Mutations in a minibinder designed against an AMP-binding enzyme

The target was an AMP-binding enzyme from Gammaproteobacteria, possibly a single domain of it, with the sequence: MIKSGGEWVSSLALEDLIGQHPDVAAVAVVARPDPDWGECPHALVVARPDDDQLDAEAIRSHLQQYVDAGRISSWWVPREIELVDDIPRTSVGKIDKKAIRHRLAQS

The starting minibinder had the sequence: GIYEAARRVLDAFERHRNDPRVANMSDADLFRAIYRMLRDRAPGVSDRDLARAAYDVLLGYMIFRALNQ

All structures were computed, and each effect was inferred by comparing predicted interfaces rather than measured.

The modeled complex suggested that Ala12 to Leu in the binder's first helix and Met37 to Arg in its second together loosened binding relative to the starting sequence. Neither sequence was placed reliably on the target, so no contacts could explain the difference. The starting sequence remained the parent.

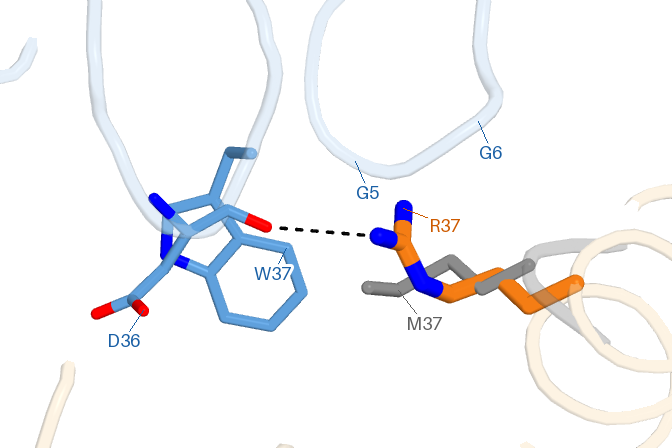
Met37 to Arg near target Gly5, Gly6, Asp36 and Trp37, with the old side chain in gray, the new one in orange and target residues in blue. These views use one predicted model apiece and draw its polar contacts as dashes; the text goes by what most predictions agree on, which may be fewer bonds.

Ala33 to Lys and Arg36 to Lys, both in the second helix, had essentially no effect on predicted binding. Unlike the parent sequence, this design did adopt a defined position. Lys33 hydrogen-bonded to the backbone of target Gly5, lay against Gly5 and Trp75, and formed a salt bridge with Glu7, while Lys36 rested on target Gly6. These contacts brought no clear advantage, and the mutations were not kept.

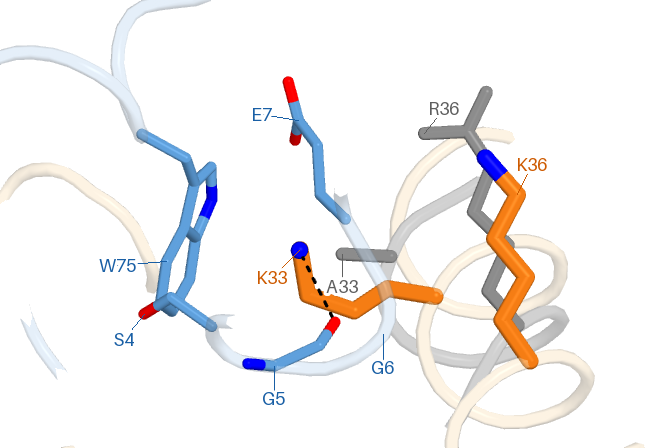
Ala33 to Lys and Arg36 to Lys near target Gly5, Gly6, Glu7 and Trp75.

With Phe13 to Ile and His16 to Lys in the first helix, predicted binding suffered. Two aromatic rings were removed, but with no dependable arrangement for either this design or the parent sequence, the cause could not be traced.

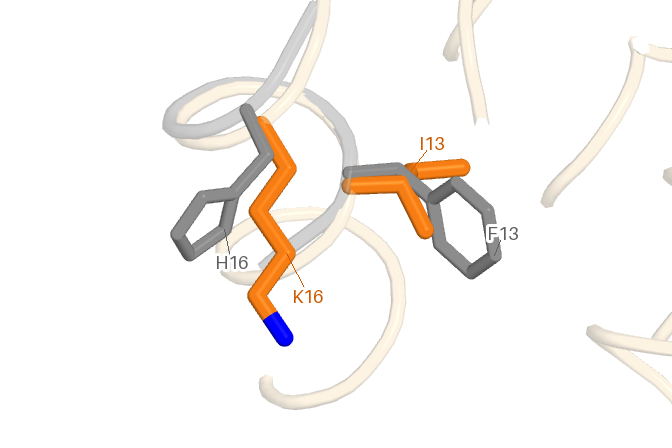
Phe13 to Ile and His16 to Lys, with the old binder laid onto the new pose and no target residue near enough to draw.

Modeling indicated that Ala33 to Ser and Met37 to Leu tightened binding. The previously unsettled binder now docked with Ser33 touching and hydrogen-bonding to target Trp75, and Leu37 lying against target Gly5, Gly6 and Trp37. Glycines leave the backbone exposed, and a compact aliphatic side chain plausibly fitted well between that surface and the tryptophan ring. The gain could not be divided between the two mutations, and both entered the parent sequence.

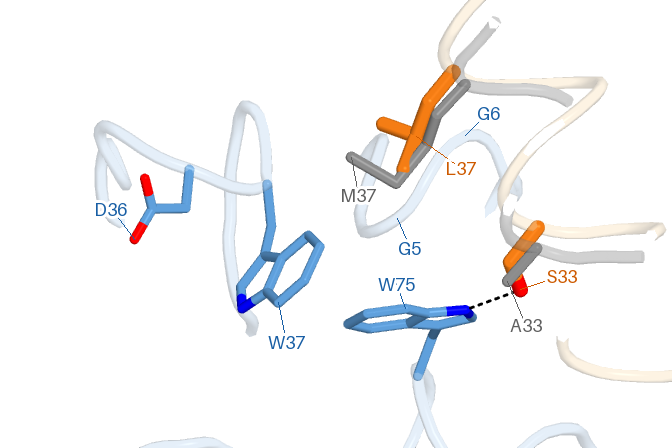
Ala33 to Ser and Met37 to Leu near target Gly5, Gly6, Trp37 and Trp75.

His16 to Val with Arg36 to Asp greatly weakened predicted binding. In the parent sequence, His16 hydrogen-bonded to target Asp36 and packed against both it and Trp37, while binder Arg36 lay on target Gly6 and paired with Glu7. Valine cannot make that side-chain hydrogen bond, and aspartate would bring a negative charge toward Glu7. Either change might explain why the design no longer docked reliably.

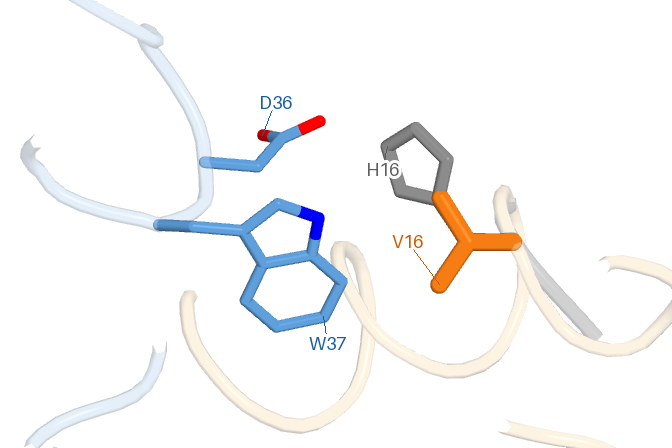
His16 to Val near target Asp36 and Trp37, with the variant laid onto the parent's pose.

For Ser33 to Phe with Leu37 to Arg, predicted binding fell sharply, and the binder had no well-defined placement. Phenylalanine put a large ring where a small hydroxyl had met target Trp75, and arginine introduced charge where leucine had covered target Gly5, Gly6 and Trp37. Crowding and the cost of burying a charge were both possible causes.

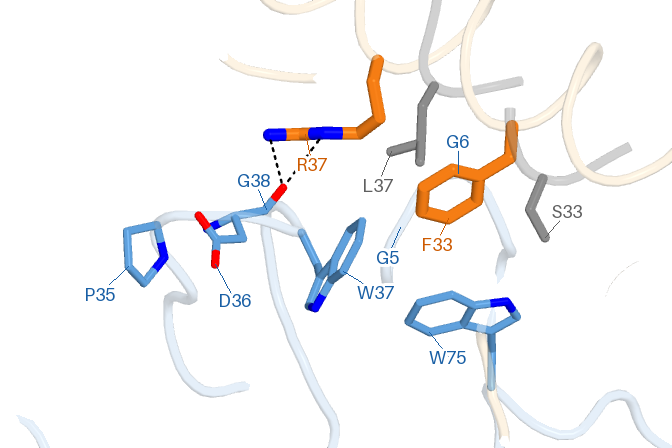
Ser33 to Phe and Leu37 to Arg near target Gly5, Gly6, Trp37 and Trp75.

The modeled complex suggested that Phe13 to Ile alone loosened binding. Isoleucine still touched target Trp37, as phenylalanine had, but binder His16 no longer packed against target Asp36. A flat aromatic ring probably matched the tryptophan better than a branched side chain did, and may have helped hold the neighboring turn of the helix in place.

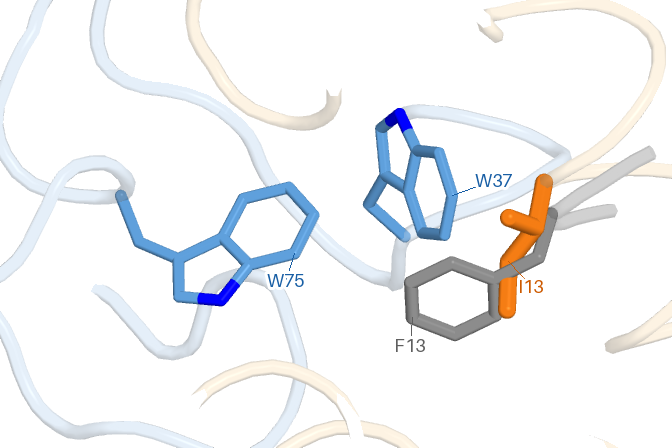
Phe13 to Ile near target Trp37 and Trp75.

Phe13 to Ala, combined with Arg41 to Gln in the second helix, markedly weakened predicted binding and left the docking uncertain. Alanine lacked the ring that had rested on target Trp37, and the shorter, neutral glutamine may have been unable to reproduce the hydrogen bond from Arg41 to the backbone of target Asp36. This design did not separate the two effects.

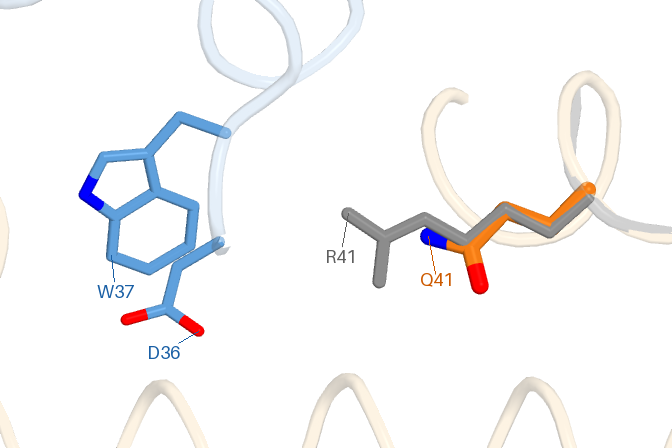
Arg41 to Gln near target Asp36 and Trp37, with the variant laid onto the parent's pose.

With Arg36 to Lys alone, predicted binding was essentially unaffected. Lysine preserved the contact with target Gly6 and the salt bridge to Glu7, and also packed against that glutamate, although binder Val22 lost contact with target Trp37. The two long, basic side chains appeared interchangeable here, and the parent sequence kept arginine.

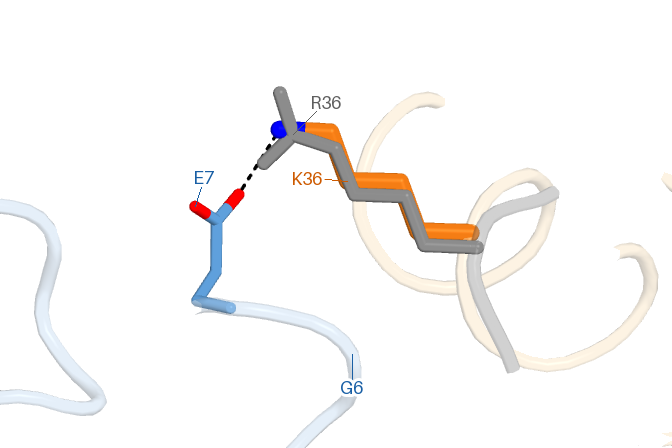
Arg36 to Lys near target Gly6 and Glu7.

According to the model, Arg36 to Gly with Leu37 to His loosened binding severely, and no reliable complex emerged. Glycine removed the side chain that had paired with target Glu7, while histidine placed a rigid, polar ring where leucine had met target Gly5, Gly6 and Trp37. This comparison alone could not show which mattered more.

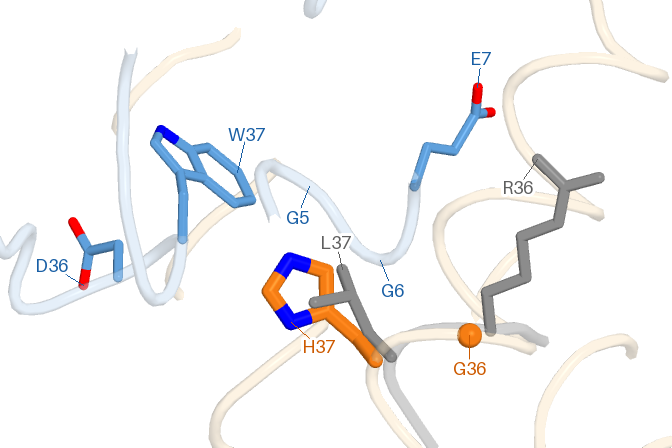
Arg36 to Gly and Leu37 to His near target Gly5, Gly6, Glu7 and Trp37.

Arg15 to His, in the first helix, had no appreciable effect on predicted binding. Arginine had formed a salt bridge with target Asp36, whereas histidine only grazed that residue. The ion pair therefore seemed to contribute little, as is common for those exposed to solvent. The mutation was not carried forward.

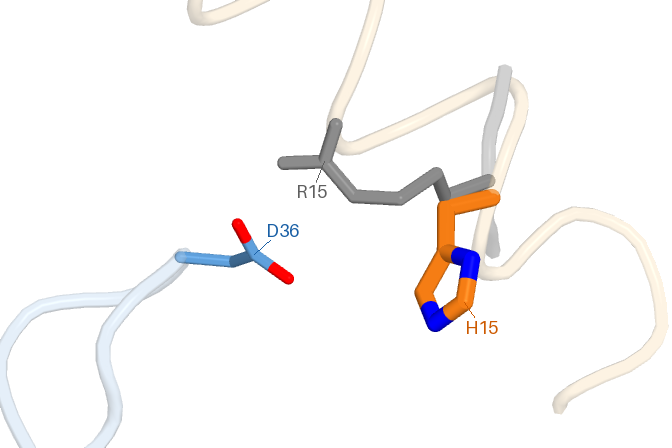
Arg15 to His near target Asp36.

When Ala12 to Gln was paired with Arg21 to Tyr, predicted binding suffered greatly and the binder's position became uncertain. Ala12 had sat against target Asp36 and Trp37, where a longer side chain might not fit. Arg21, in the loop after the first helix, had hydrogen-bonded through its backbone to target Ser74 and lain along Val77 and Arg79. Tyrosine could in principle keep that bond, but its ring may have suited the surface less well than a flexible chain.

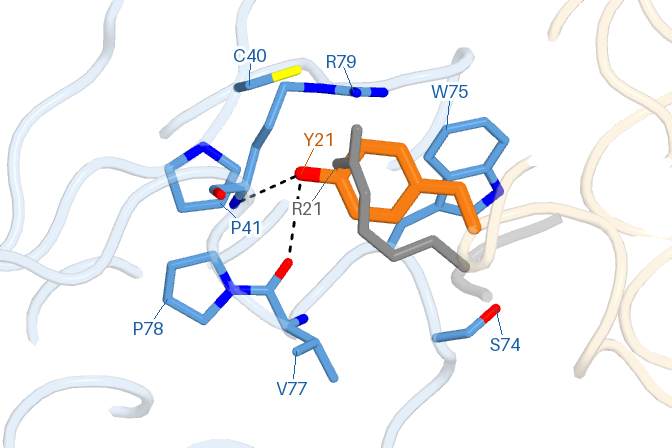
Arg21 to Tyr near target Ser74, Trp75, Val77 and Arg79.

The modeled complex suggested that Arg15 to Trp with Arg41 to Glu loosened binding drastically, leaving no trustworthy pose. Both arginines had engaged target Asp36, through a salt bridge and a backbone hydrogen bond, respectively. Glutamate cannot donate that hydrogen bond and could be repelled by the aspartate. Although histidine had been tolerated at position 15, the bulk of tryptophan may also have contributed.

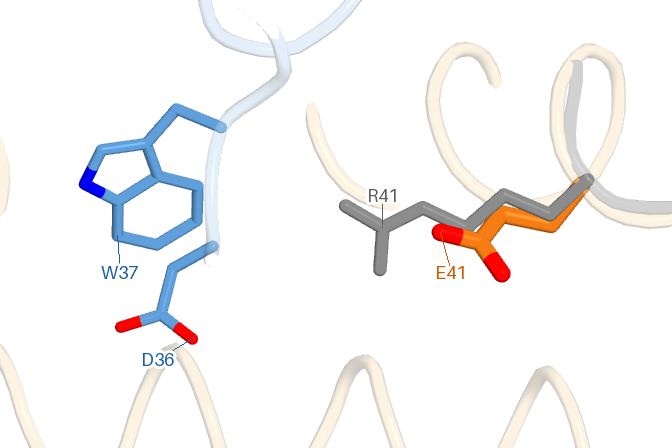
Arg41 to Glu near target Asp36 and Trp37, with the variant laid onto the parent's pose.

Met25 to Ile, in the binder's loop, together with Arg41 to Lys weakened predicted binding. Isoleucine retained methionine's contact with target Trp75, but lysine merely brushed target Pro35 and Asp36 and lacked arginine's hydrogen bond to the backbone. Binder Arg21 gained hydrogen bonds to target Ser4 and the Val77 backbone, as well as packing on Trp75, without making up the loss. Positive charge alone may thus have been insufficient at position 41, though an effect of Ile25 could not be excluded.

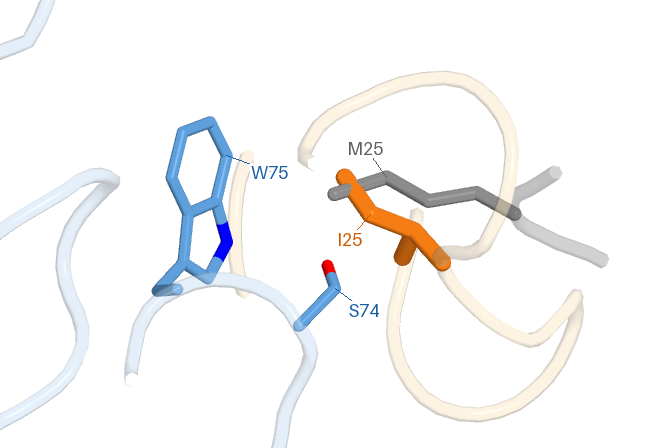
Met25 to Ile near target Ser74 and Trp75.

With Phe13 to Ala alone, predicted binding dropped steeply. Removing the ring that packed on target Trp37 was enough to abolish reliable docking, so the earlier design carrying this mutation said little about Gln41. The order of phenylalanine, then isoleucine, then alanine suggested that this site rewarded a broad hydrophobic surface.

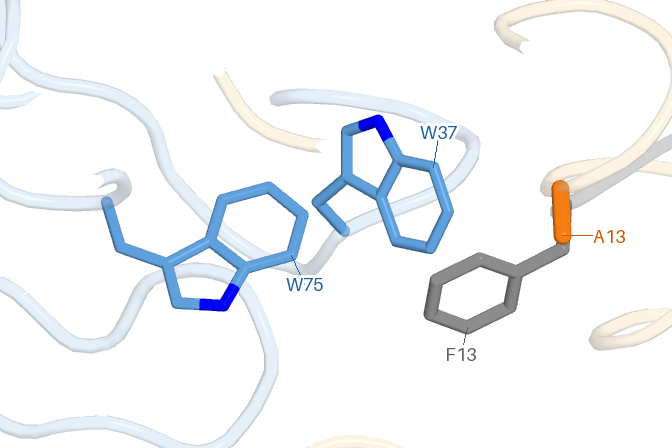
Phe13 to Ala near target Trp37 and Trp75.

Modeling indicated that Val22 to Asn in the loop, with Leu37 to Phe, loosened binding substantially, and the design found no settled position. Both original side chains had packed on target Trp37. Asparagine made one of them polar, while phenylalanine may have been too large for the space beside target Gly5 and Gly6. Their separate effects remained unknown.

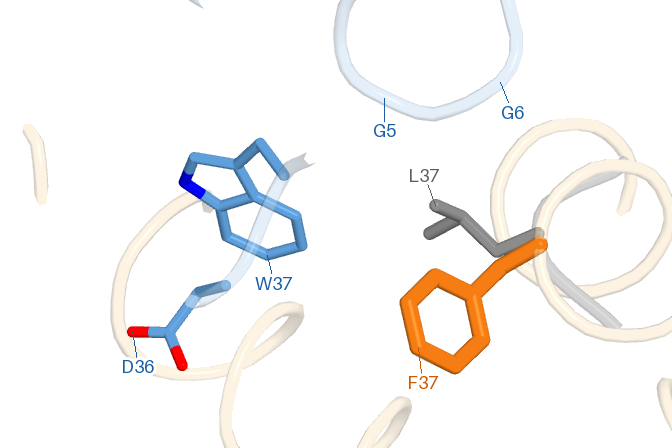
Leu37 to Phe near target Gly5, Gly6 and Trp37, with the variant laid onto the parent's pose.

Arg36 to Gly alone greatly improved predicted binding. Glycine gave up the salt bridge to target Glu7 and scarcely contacted Gly6, but binder Arg32, one helical turn away, now packed against Glu7 and took over the ion pair. Ser33 also gained a hydrogen bond to the backbone of target Gly5, while Arg21 lost its packing on target Val77. Removing a long side chain, whether arginine or lysine, apparently let the helix settle more favorably against the glycine loop. The result also implicated His37 in the earlier decline that involved Gly36. This design became the parent sequence.

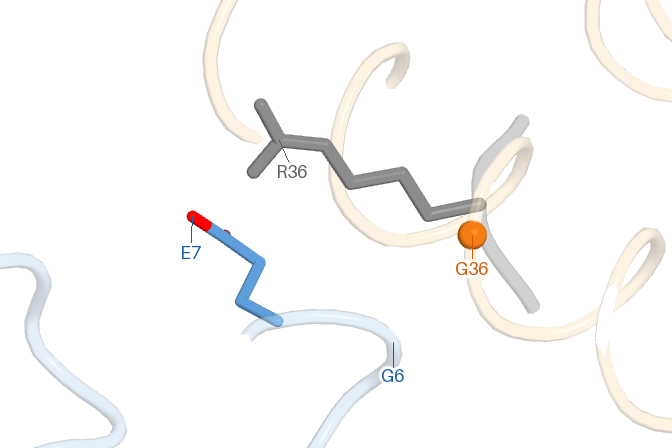
Arg36 to Gly near target Gly6 and Glu7.

With Ile2 to Leu in the first helix and Asp56 to Ala in the third, predicted binding improved. Neither position touched the target consistently before or after, so contacts did not explain the gain. Leucine and alanine both favor helices, making an indirect effect on the fold conceivable. Both mutations were kept.

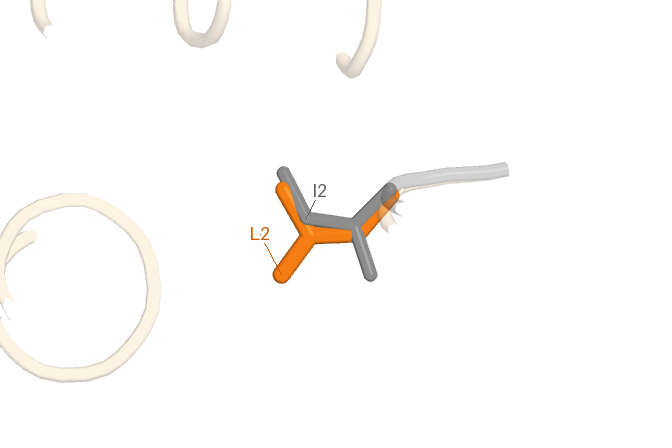
Ile2 to Leu, with no target residue near enough to draw.

The best design overall carried Ile2 to Leu, Ala33 to Ser, Arg36 to Gly, Met37 to Leu and Asp56 to Ala. It had a confidently modeled interface and was predicted to bind far better than the starting minibinder. Its sequence was: GLYEAARRVLDAFERHRNDPRVANMSDADLFRSIYGLLRDRAPGVSDRDLARAAYAVLLGYMIFRALNQ

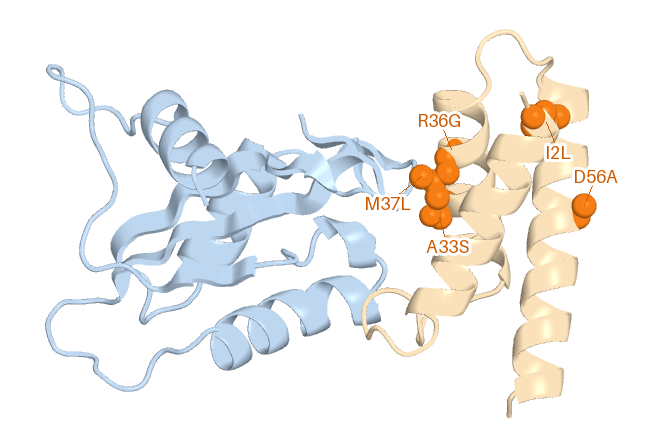
The whole final complex, with the target in pale blue, the binder in pale orange and side chains that differ from the start as orange spheres.

The predictions favored hydrophobic cover for the target's two tryptophans. Binder Phe13 contacted both Trp37 and Trp75, and its aromatic ring was the best-supported requirement. A small Ala12 and a medium-sized, aliphatic Leu37 also packed on Trp37, while Met25 lay against Trp75. Beside target Gly5 and Gly6, the preferred combination was Leu37, glycine at position 36, and Ser33, which hydrogen-bonded to the Gly5 backbone and Trp75.

Polar contacts surrounded this patch. Binder His16 and Arg41 hydrogen-bonded to target Asp36, and the Arg21 backbone to target Ser74, although these positions were changed only in pairs. Binder Arg32 paired with target Glu7, and Asp40 with target Lys3, while the salt bridge from Arg15 appeared dispensable. Binder Arg39 lay near the like-charged Lys3, a possible liability that went untested. The predictions argued against shrinking Phe13, restoring a long basic side chain at position 36 or placing histidine at 37. Less certainly, they disfavored enlarging Ala12, putting aromatic rings at 33 or 37, charging position 37, and directing acidic side chains toward target Glu7 or Asp36.